Designing a minibinder against a Hydrocarboniphaga phasin domain-containing protein

An arginine with charged neighbours marks the binding site on this target, a phasin domain-containing protein from Hydrocarboniphaga. It projects from a helix, beside a patch of glycine, alanine and larger nonpolar residues. The binder is a helical miniprotein of 90 residues. All structures and binding effects described here are computed, and none has been measured.

Target sequence: MSFDQLQNCATQALTLRRESMRLIQLNGALAVQRNAINQRGAAMAAGNRLPHAVAQQFERERLAFNAQADQFGRQVLAIGQLRSTYERSCSRRPYRRSDLASLSPELQIAMRMGLDDVTVPMLATNEAPFAASDAQPRPNPSPDAGPQLQRISR

Starting binder sequence: MSLEEQIRRAMREARRAAEEAEREYERKKRAGEPVSEELKRRIDELKERYERLKEEFERAVRAGRRPPQRPLQDFYSLIIMAKRELNELD

In silico complex, binder last:
Amino acid sequence: MSFDQLQNCATQALTLRRESMRLIQLNGALAVQRNAINQRGAAMAAGNRLPHAVAQQFERERLAFNAQADQFGRQVLAIGQLRSTYERSCSRRPYRRSDLASLSPELQIAMRMGLDDVTVPMLATNEAPFAASDAQPRPNPSPDAGPQLQRISR
Amino acid sequence: MSLEEQIRRAMREARRAAEEAEREYERKKRAGEPVSEELKRRIDELKERYERLKEEFERAVRAGRRPPQRPLQDFYSLIIMAKRELNELD
Repeated sequence: MSFDQLQNCATQALTLRRESMRLIQLNGALAVQRNAINQRGAAMAAGNRLPHAVAQQFERERLAFNAQADQFGRQVLAIGQLRSTYERSCSRRPYRRSDLASLSPELQIAMRMGLDDVTVPMLATNEAPFAASDAQPRPNPSPDAGPQLQRISR
Repeated sequence: MSLEEQIRRAMREARRAAEEAEREYERKKRAGEPVSEELKRRIDELKERYERLKEEFERAVRAGRRPPQRPLQDFYSLIIMAKRELNELD
């Protein structure tokens, strides 16, 4: 590949690595927040008296969380699209070692490391549909699962 | 208890709470006690939202997808709102 192509690929690899780390952390924070909202919802649903202000606060928190989860899903989709572009345009293409050595240290490291160890949370749309026998019950949810579009309905 | 079982329990309680709010509203209206049309509209909206959420959840289950956690919050919201309307009726 040309030097300009190598620089562009190294930039994509660095972006993908940095954004993947940020999204993994955000996914964990959203999962904690979701569990807290569910616990408060269960407690409030069990109670008999519910002042207007308390009910309204729960609704605001629920809607704010859902907006954050939707934005998270859009960010995961965008990173998935960038990863597909990198794999089409950059993955397994030969380049000159002298060209790599002329990039900034961060870009050199990002290009050498590649993306094999980079994980991006799965969107619900990225999981394969269940097979034709999908009427069967599913096993327990995955441990450490954060908010995913497949796990969050409307 | 599984997530699906938790959602189905919340769904049943949401229906019960919305129906109780409607029954109490109609009882007060028949007894000539002061009730507002705005309160009636809010109770009717809870029932309509319940039916939409139930249909969406059952559609997802029939499609064989894993039970999502968002419907649990949605049914909790309905229970909470119905109990608020019951408190206003007192």

That arginine is the target's Arg62. The starting binder meets the site mainly with its third helix, pairing Asp74 with Arg62 and setting Gln73 and Ser77 against it. Farther along, the binder's Tyr76, Ile79 and Ile80 cover the nonpolar patch. Each step makes one substitution in the parent sequence, meaning the best design so far, and is compared with it.

The first step, K83H, makes the binder much less likely to bind, by the model. The binder's Lys83, in the third helix, hydrogen bonds to the backbone of the target's Ala45 and Gly47, where a helix gives way to a loop. With histidine, no reliable bound arrangement is found. A short, mostly neutral ring probably cannot stand in for a long chain delivering a positive charge to backbone oxygens. Lysine stays.

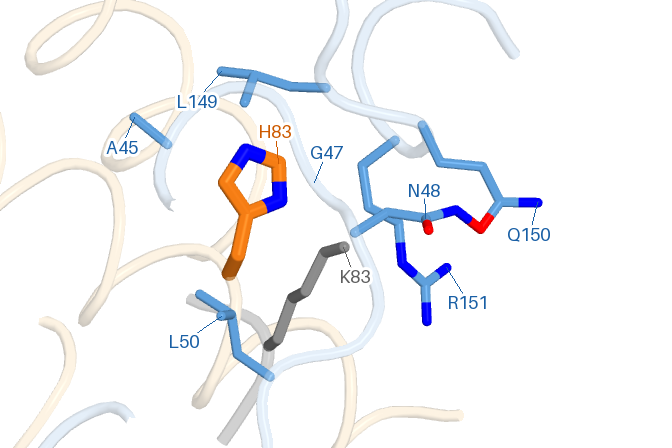
K83H near the target's Ala45, Gly47, Asn48 and Leu50, with the old side chain gray, the new one orange and target residues blue. The close-ups each come from a single predicted structure, whose polar contacts are dashed; the text follows the consensus of the predictions, so the two can differ.

With L72I, the design is predicted to bind more weakly. Leucine and isoleucine at this third-helix position both only graze the target's Asn38, though the binder shifts on the target. The contacts do not explain the loss, and leucine is retained.

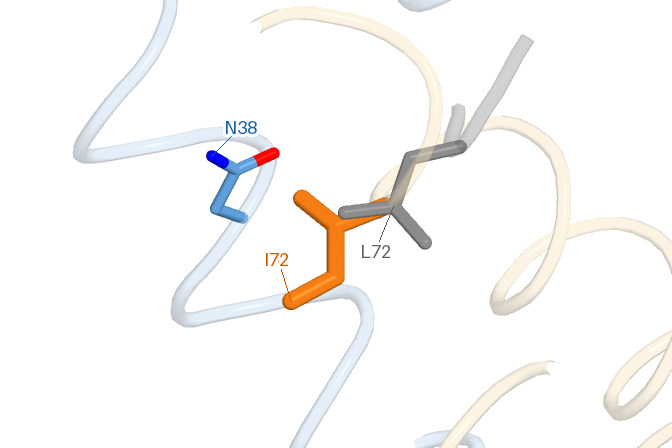
L72I beside the target's Asn38.

I80K leaves the design far less likely to bind, by the model. The binder's Ile80 nestles among the target's Met44, Leu50, Ala55 and Phe58, and the lysine variant cannot be placed with confidence. Burying a charge among these nonpolar groups would strip it of water without offering it a partner, which is the likely problem. The substitution is dropped.

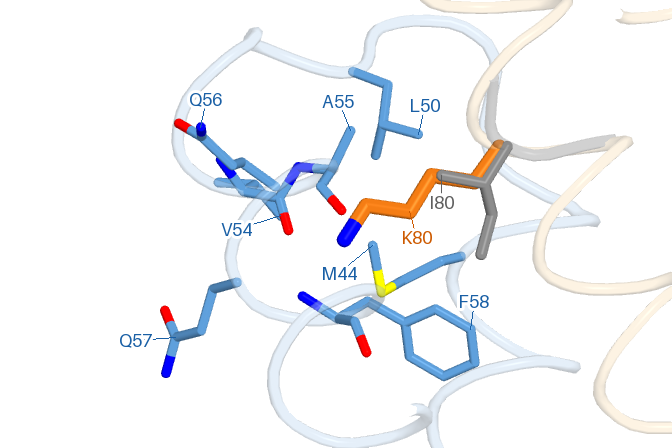
I80K laid onto the earlier design's pose, among the target's Met44, Leu50, Ala55 and Phe58.

P68R is predicted to bind more tightly. Pro68, in the loop before the binder's third helix, has no lasting contact, whereas arginine reaches the target's Asn126. The binder also repositions: its Gln69 trades a hydrogen bond to the target's Arg34 for one to Asn38, and its Gln73 bonds to Asn38 too. The gain may come from the longer reach, the new bonds or both. This variant becomes the parent sequence.

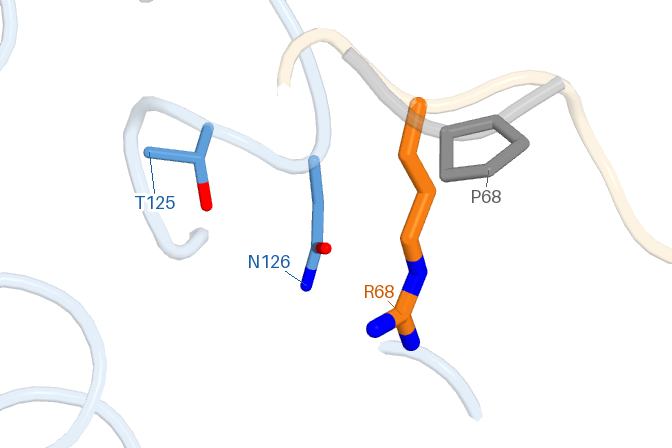
P68R near the target's Thr125 and Asn126, with the old binder laid onto the new pose.

For Q73W, the prediction is much weaker binding. The binder's Gln73 hydrogen bonds to the target's Asn38 and rests against Arg62. Tryptophan keeps both interactions and adds Arg34, Ile37 and Phe65, but the binder moves, and its Lys83 and Arg84 lose their packing against the target's Gly47 and Ala55. The rigid double ring may fit only by disturbing the far end of the helix. Glutamine remains.

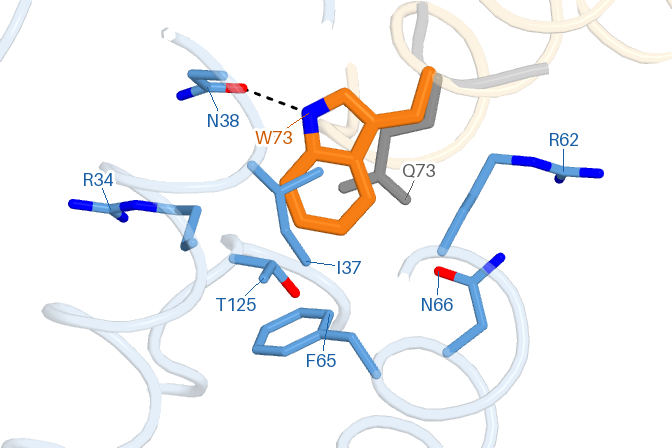
Q73W among the target's Arg34, Ile37, Asn38, Arg62 and Phe65.

R84S makes the design more likely to bind, by the model. Near the end of the binder's third helix, Arg84 lies against the target's His52 and Ala55, while serine touches only His52. Elsewhere, the binder's Glu20 gains a salt bridge with the target's Arg49, its Arg68 meets Glu127 and its Ile80 meets Gly41, although its Lys83 loses some packing. A smaller side chain plausibly lets the binder settle more comfortably. The parent sequence now carries P68R+R84S.

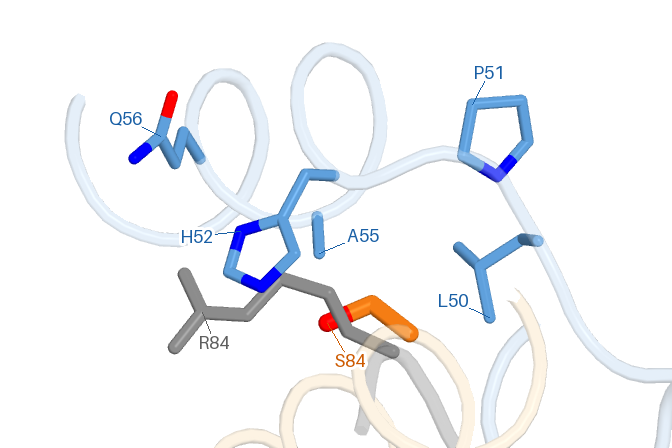
R84S next to the target's Pro51, His52, Ala55 and Gln56.

Predicted binding weakens with R70K. Early in the third helix, the binder's Arg70 leans on the target's Asn66 and forms a salt bridge with Asp70. Lysine has the same charge, yet loses the bridge and only brushes Asn66. This suggests that arginine's reach and broad, flat tip matter here, and arginine is kept.

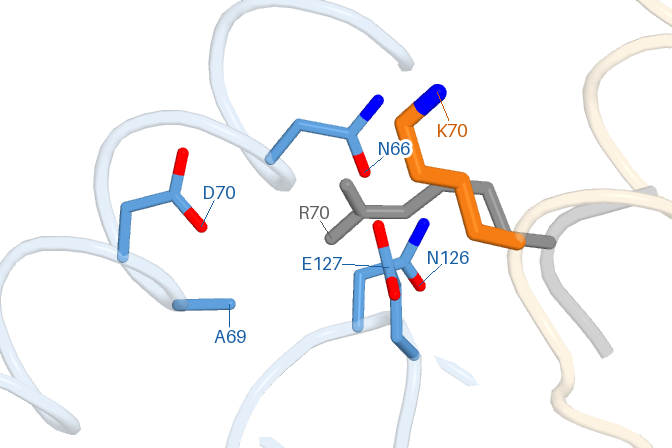
R70K near the target's Asn66, Ala69 and Asp70.

The S84Y variant is much less likely to bind, by the model. Tyrosine adds a hydrogen bond to the target's His52 and a contact with Pro51, neither of which serine makes. However, the binder shifts, its Glu20 and Leu86 lose their hold on the target's Arg49, and its Ile80 leaves Gly41. Since serine also outdoes arginine, this position seems to suit a small residue. Serine stays.

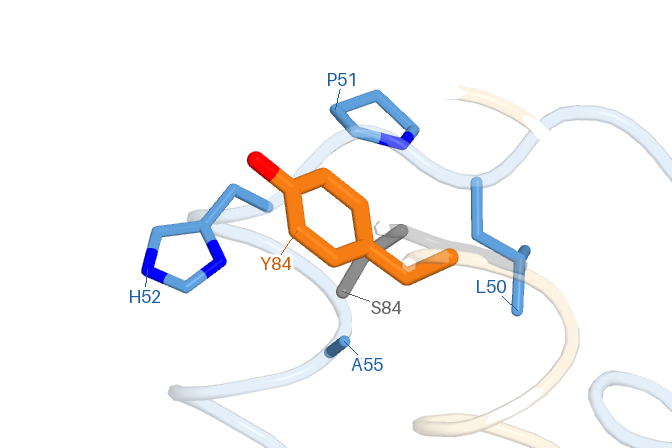
S84Y beside the target's Leu50, Pro51, His52 and Ala55.

After E85Q, predicted binding is about the same. The binder's Glu85, late in the third helix, hydrogen bonds to the target's His52, and glutamine makes no persistent contact. That bond appears to be worth little, perhaps because water can replace it. The parent sequence is unchanged.

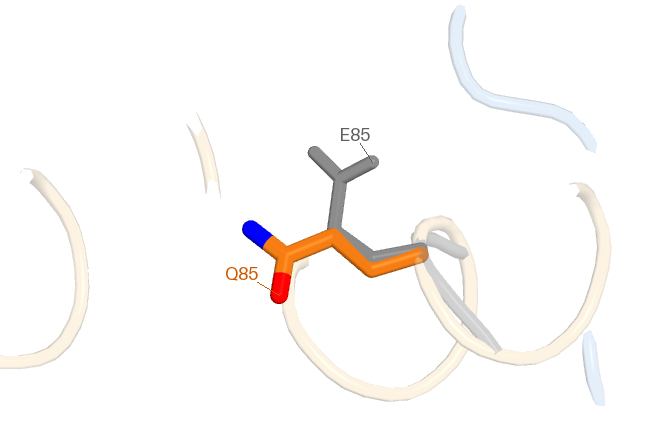
E85Q with the old binder laid onto the new pose and no target residue close enough to draw.

K83L is predicted to bind more weakly. Leucine makes nonpolar contact with the target's Ala45, Asn48 and Leu50, and the binder shifts. Its side chain cannot donate lysine's hydrogen bonds to the backbone of Ala45 and Gly47, and the packing apparently does not repay their loss. It is not carried forward.

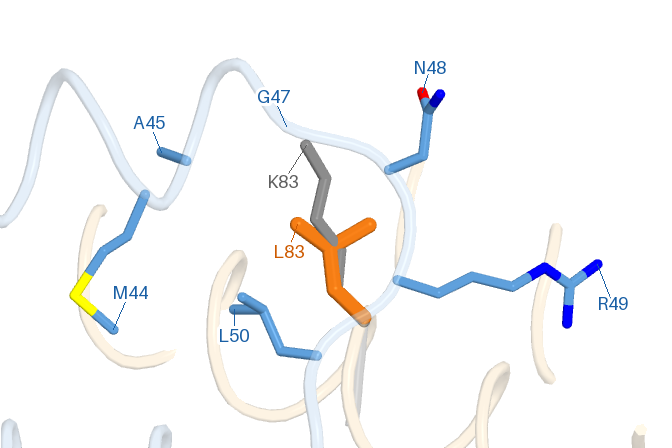
K83L near the target's Ala45, Gly47, Asn48 and Leu50, with the old binder laid onto the new pose.

Q73M leaves the design about as likely to bind, by the model. Glutamine here touches the target's Ile37 and Arg62 and bonds to Asn38. Methionine spreads across the same five target residues as tryptophan did, with a backbone hydrogen bond to Asn38, and the binder holds its overall position. A flexible chain seems to fit where a rigid ring does not, but the wider contact brings no clear gain, so glutamine is retained.

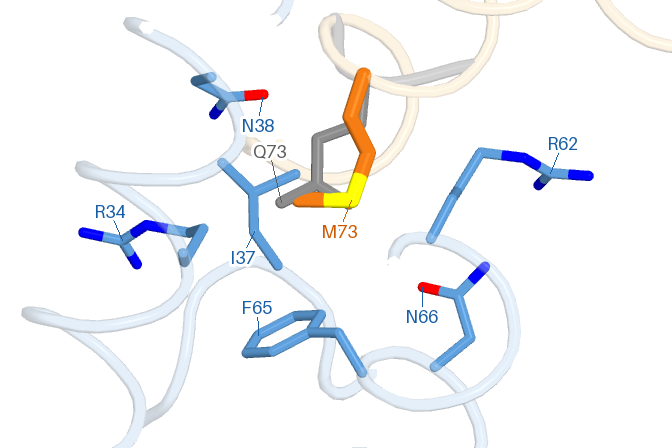
Q73M among the target's Arg34, Ile37, Asn38, Arg62 and Phe65, with the old binder laid onto the new pose.

With Y76I, the binder is predicted to bind far more weakly. Its Tyr76 lies over the target's Gly41 and Ala42, while isoleucine reaches only Gly41. The binder moves, picking up a few contacts elsewhere but losing those of its Glu20 and Leu86 with the target's Arg49. Glycine and alanine leave a flat surface on a helix, which a ring probably covers better than a short branched chain. Tyrosine remains.

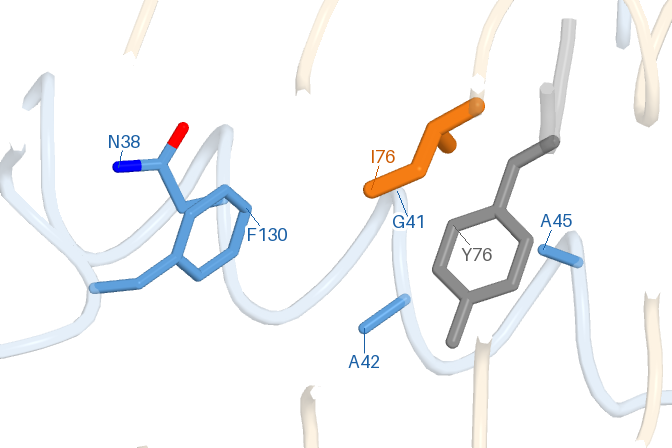
Y76I over the target's Asn38, Gly41, Ala42 and Ala45.

The model finds R70N less likely to bind. Asparagine gives up arginine's contacts with the target's Asn66 and Asp70 and hydrogen bonds to Asn38 instead. The binder shifts and gains contact with the target's Phe130, while its Arg68 loses Glu127 and its Gln69 loses Arg34 and Asn38. As with lysine, the missing salt bridge is a likely cause, and the substitution is discarded.

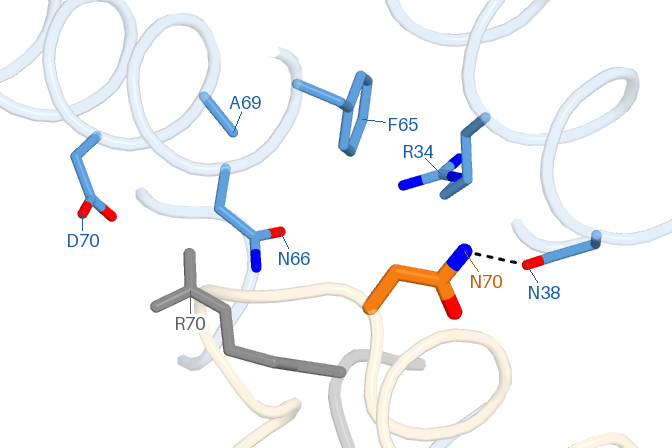
R70N near the target's Asn38, Asn66 and Asp70.

Q73R makes no appreciable difference to predicted binding. Arginine gives up glutamine's contacts with the target's Ile37 and Asn38, but lies along Arg62 and Phe65, hydrogen bonds to Asn66 and forms a salt bridge with Glu127. The exchange looks roughly even, and again suggests room for flexible side chains. The parent sequence keeps Gln73.

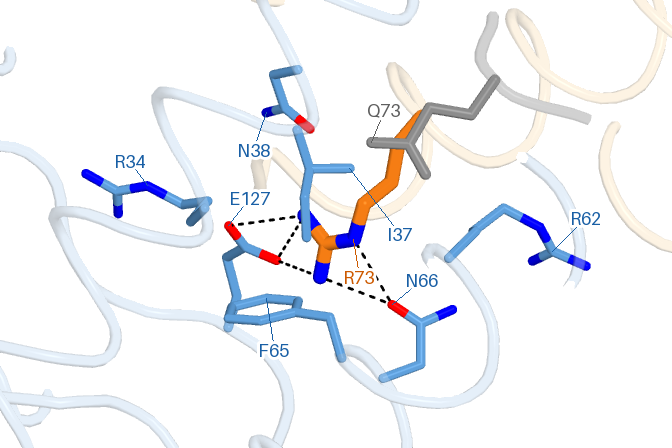
Q73R among the target's Asn38, Arg62, Phe65, Asn66 and Glu127.

Weaker binding is predicted for K83Q. Glutamine preserves the hydrogen bond to the backbone of the target's Ala45 and touches the target's Arg49, but misses Gly47. The binder's Ile80 and Asn87 also lose contact with the target's Leu50. Taken with histidine and leucine, this points to a need for a long, charged donor that can serve both backbone sites. Lysine is kept.

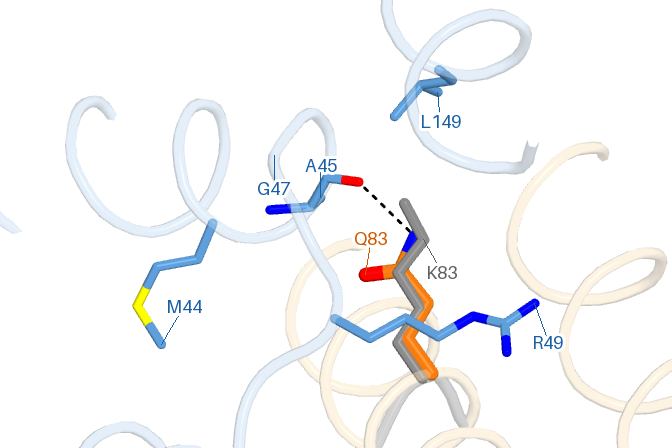
K83Q near the target's Ala45, Gly47 and Arg49, with the old binder laid onto the new pose.

The E85F design is, by the model, about as likely to bind as the parent sequence. Phenylalanine loses glutamate's hydrogen bond to the target's His52 and finds no steady partner, and the binder's Ser84 also loses touch with His52. With glutamine and phenylalanine both tolerated, position 85 appears to contribute little. Glutamate stays.

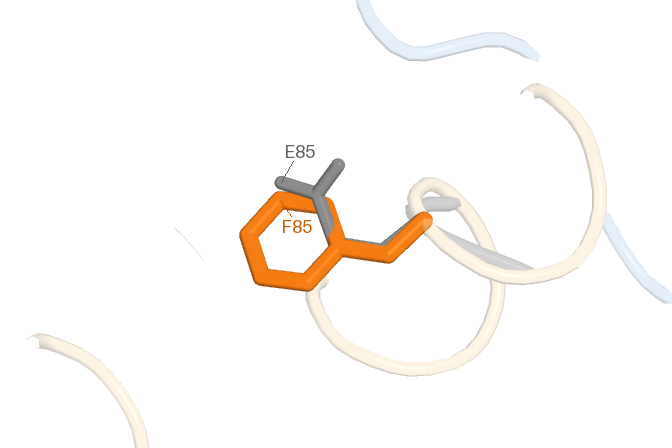
E85F, shown with the old binder laid onto the new pose and no target residue within drawing range.

S77R is predicted to bind much more weakly. In the middle of the third helix, the binder's Ser77 hydrogen bonds to the target's Glu59 and sits against Arg62. Arginine forms a salt bridge with Glu59 but brings its positive charge close to Arg62. The binder's Gln69 and Arg70 also lose packing against the target's Arg34 and Asn66, though its Arg68 gains a salt bridge with Asp134. Repulsion and crowding probably outweigh the new pairings, and serine remains.

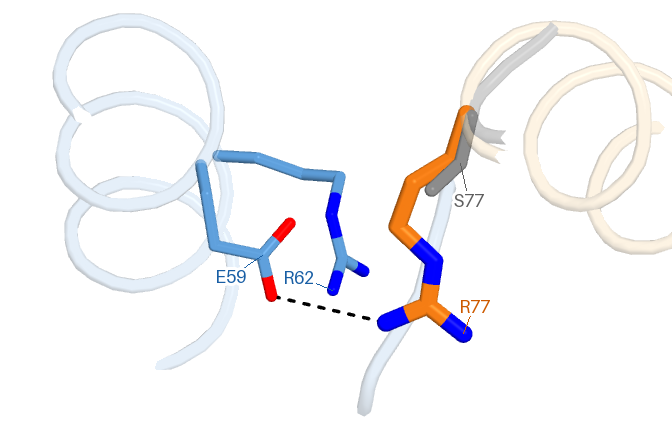
S77R beside the target's Glu59 and Arg62, with the old binder laid onto the new pose.

The best design overall is P68R+R84S. By the model, it is far more likely to bind than the starting design, and its interface is predicted with confidence.

Final binder sequence: MSLEEQIRRAMREARRAAEEAEREYERKKRAGEPVSEELKRRIDELKERYERLKEEFERAVRAGRRPRQRPLQDFYSLIIMAKSELNELD

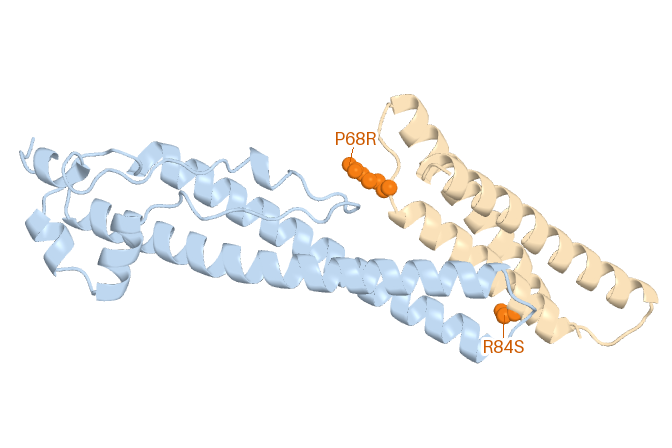
The final complex, with the target pale blue, the binder pale orange and the side chains that differ from the start as orange spheres.

The predictions favor a binder helix that covers the target's nonpolar patch and makes polar contacts on either side. At the center, they favor nonpolar Ile80 among the target's Met44, Leu50, Ala55 and Phe58, and the ring of Tyr76 over the target's Gly41 and Ala42. Toward one end, the binder's Lys83 supplies a long, charged donor to the backbone of Ala45 and Gly47, and a small residue at 84 suits the space by the target's His52. Toward the other, arginine is preferred at binder position 70, to pair with the target's Asp70, and at 68, to reach the loop holding Asn126 and Glu127. Beside the target's Arg62, small, polar Ser77 is favored, and Asp74 provides a countercharge, though it is never varied.

Binder position 73 accepts glutamine, methionine or arginine, and position 85 tolerates quite different side chains. The predictions argue against a charge at 80, a shorter branched residue at 76, isoleucine at 72, arginine at 77 and bulky rings at 73 or 84. Extra contacts from one side chain are not expected to help when they cost the binder its fit elsewhere on the site.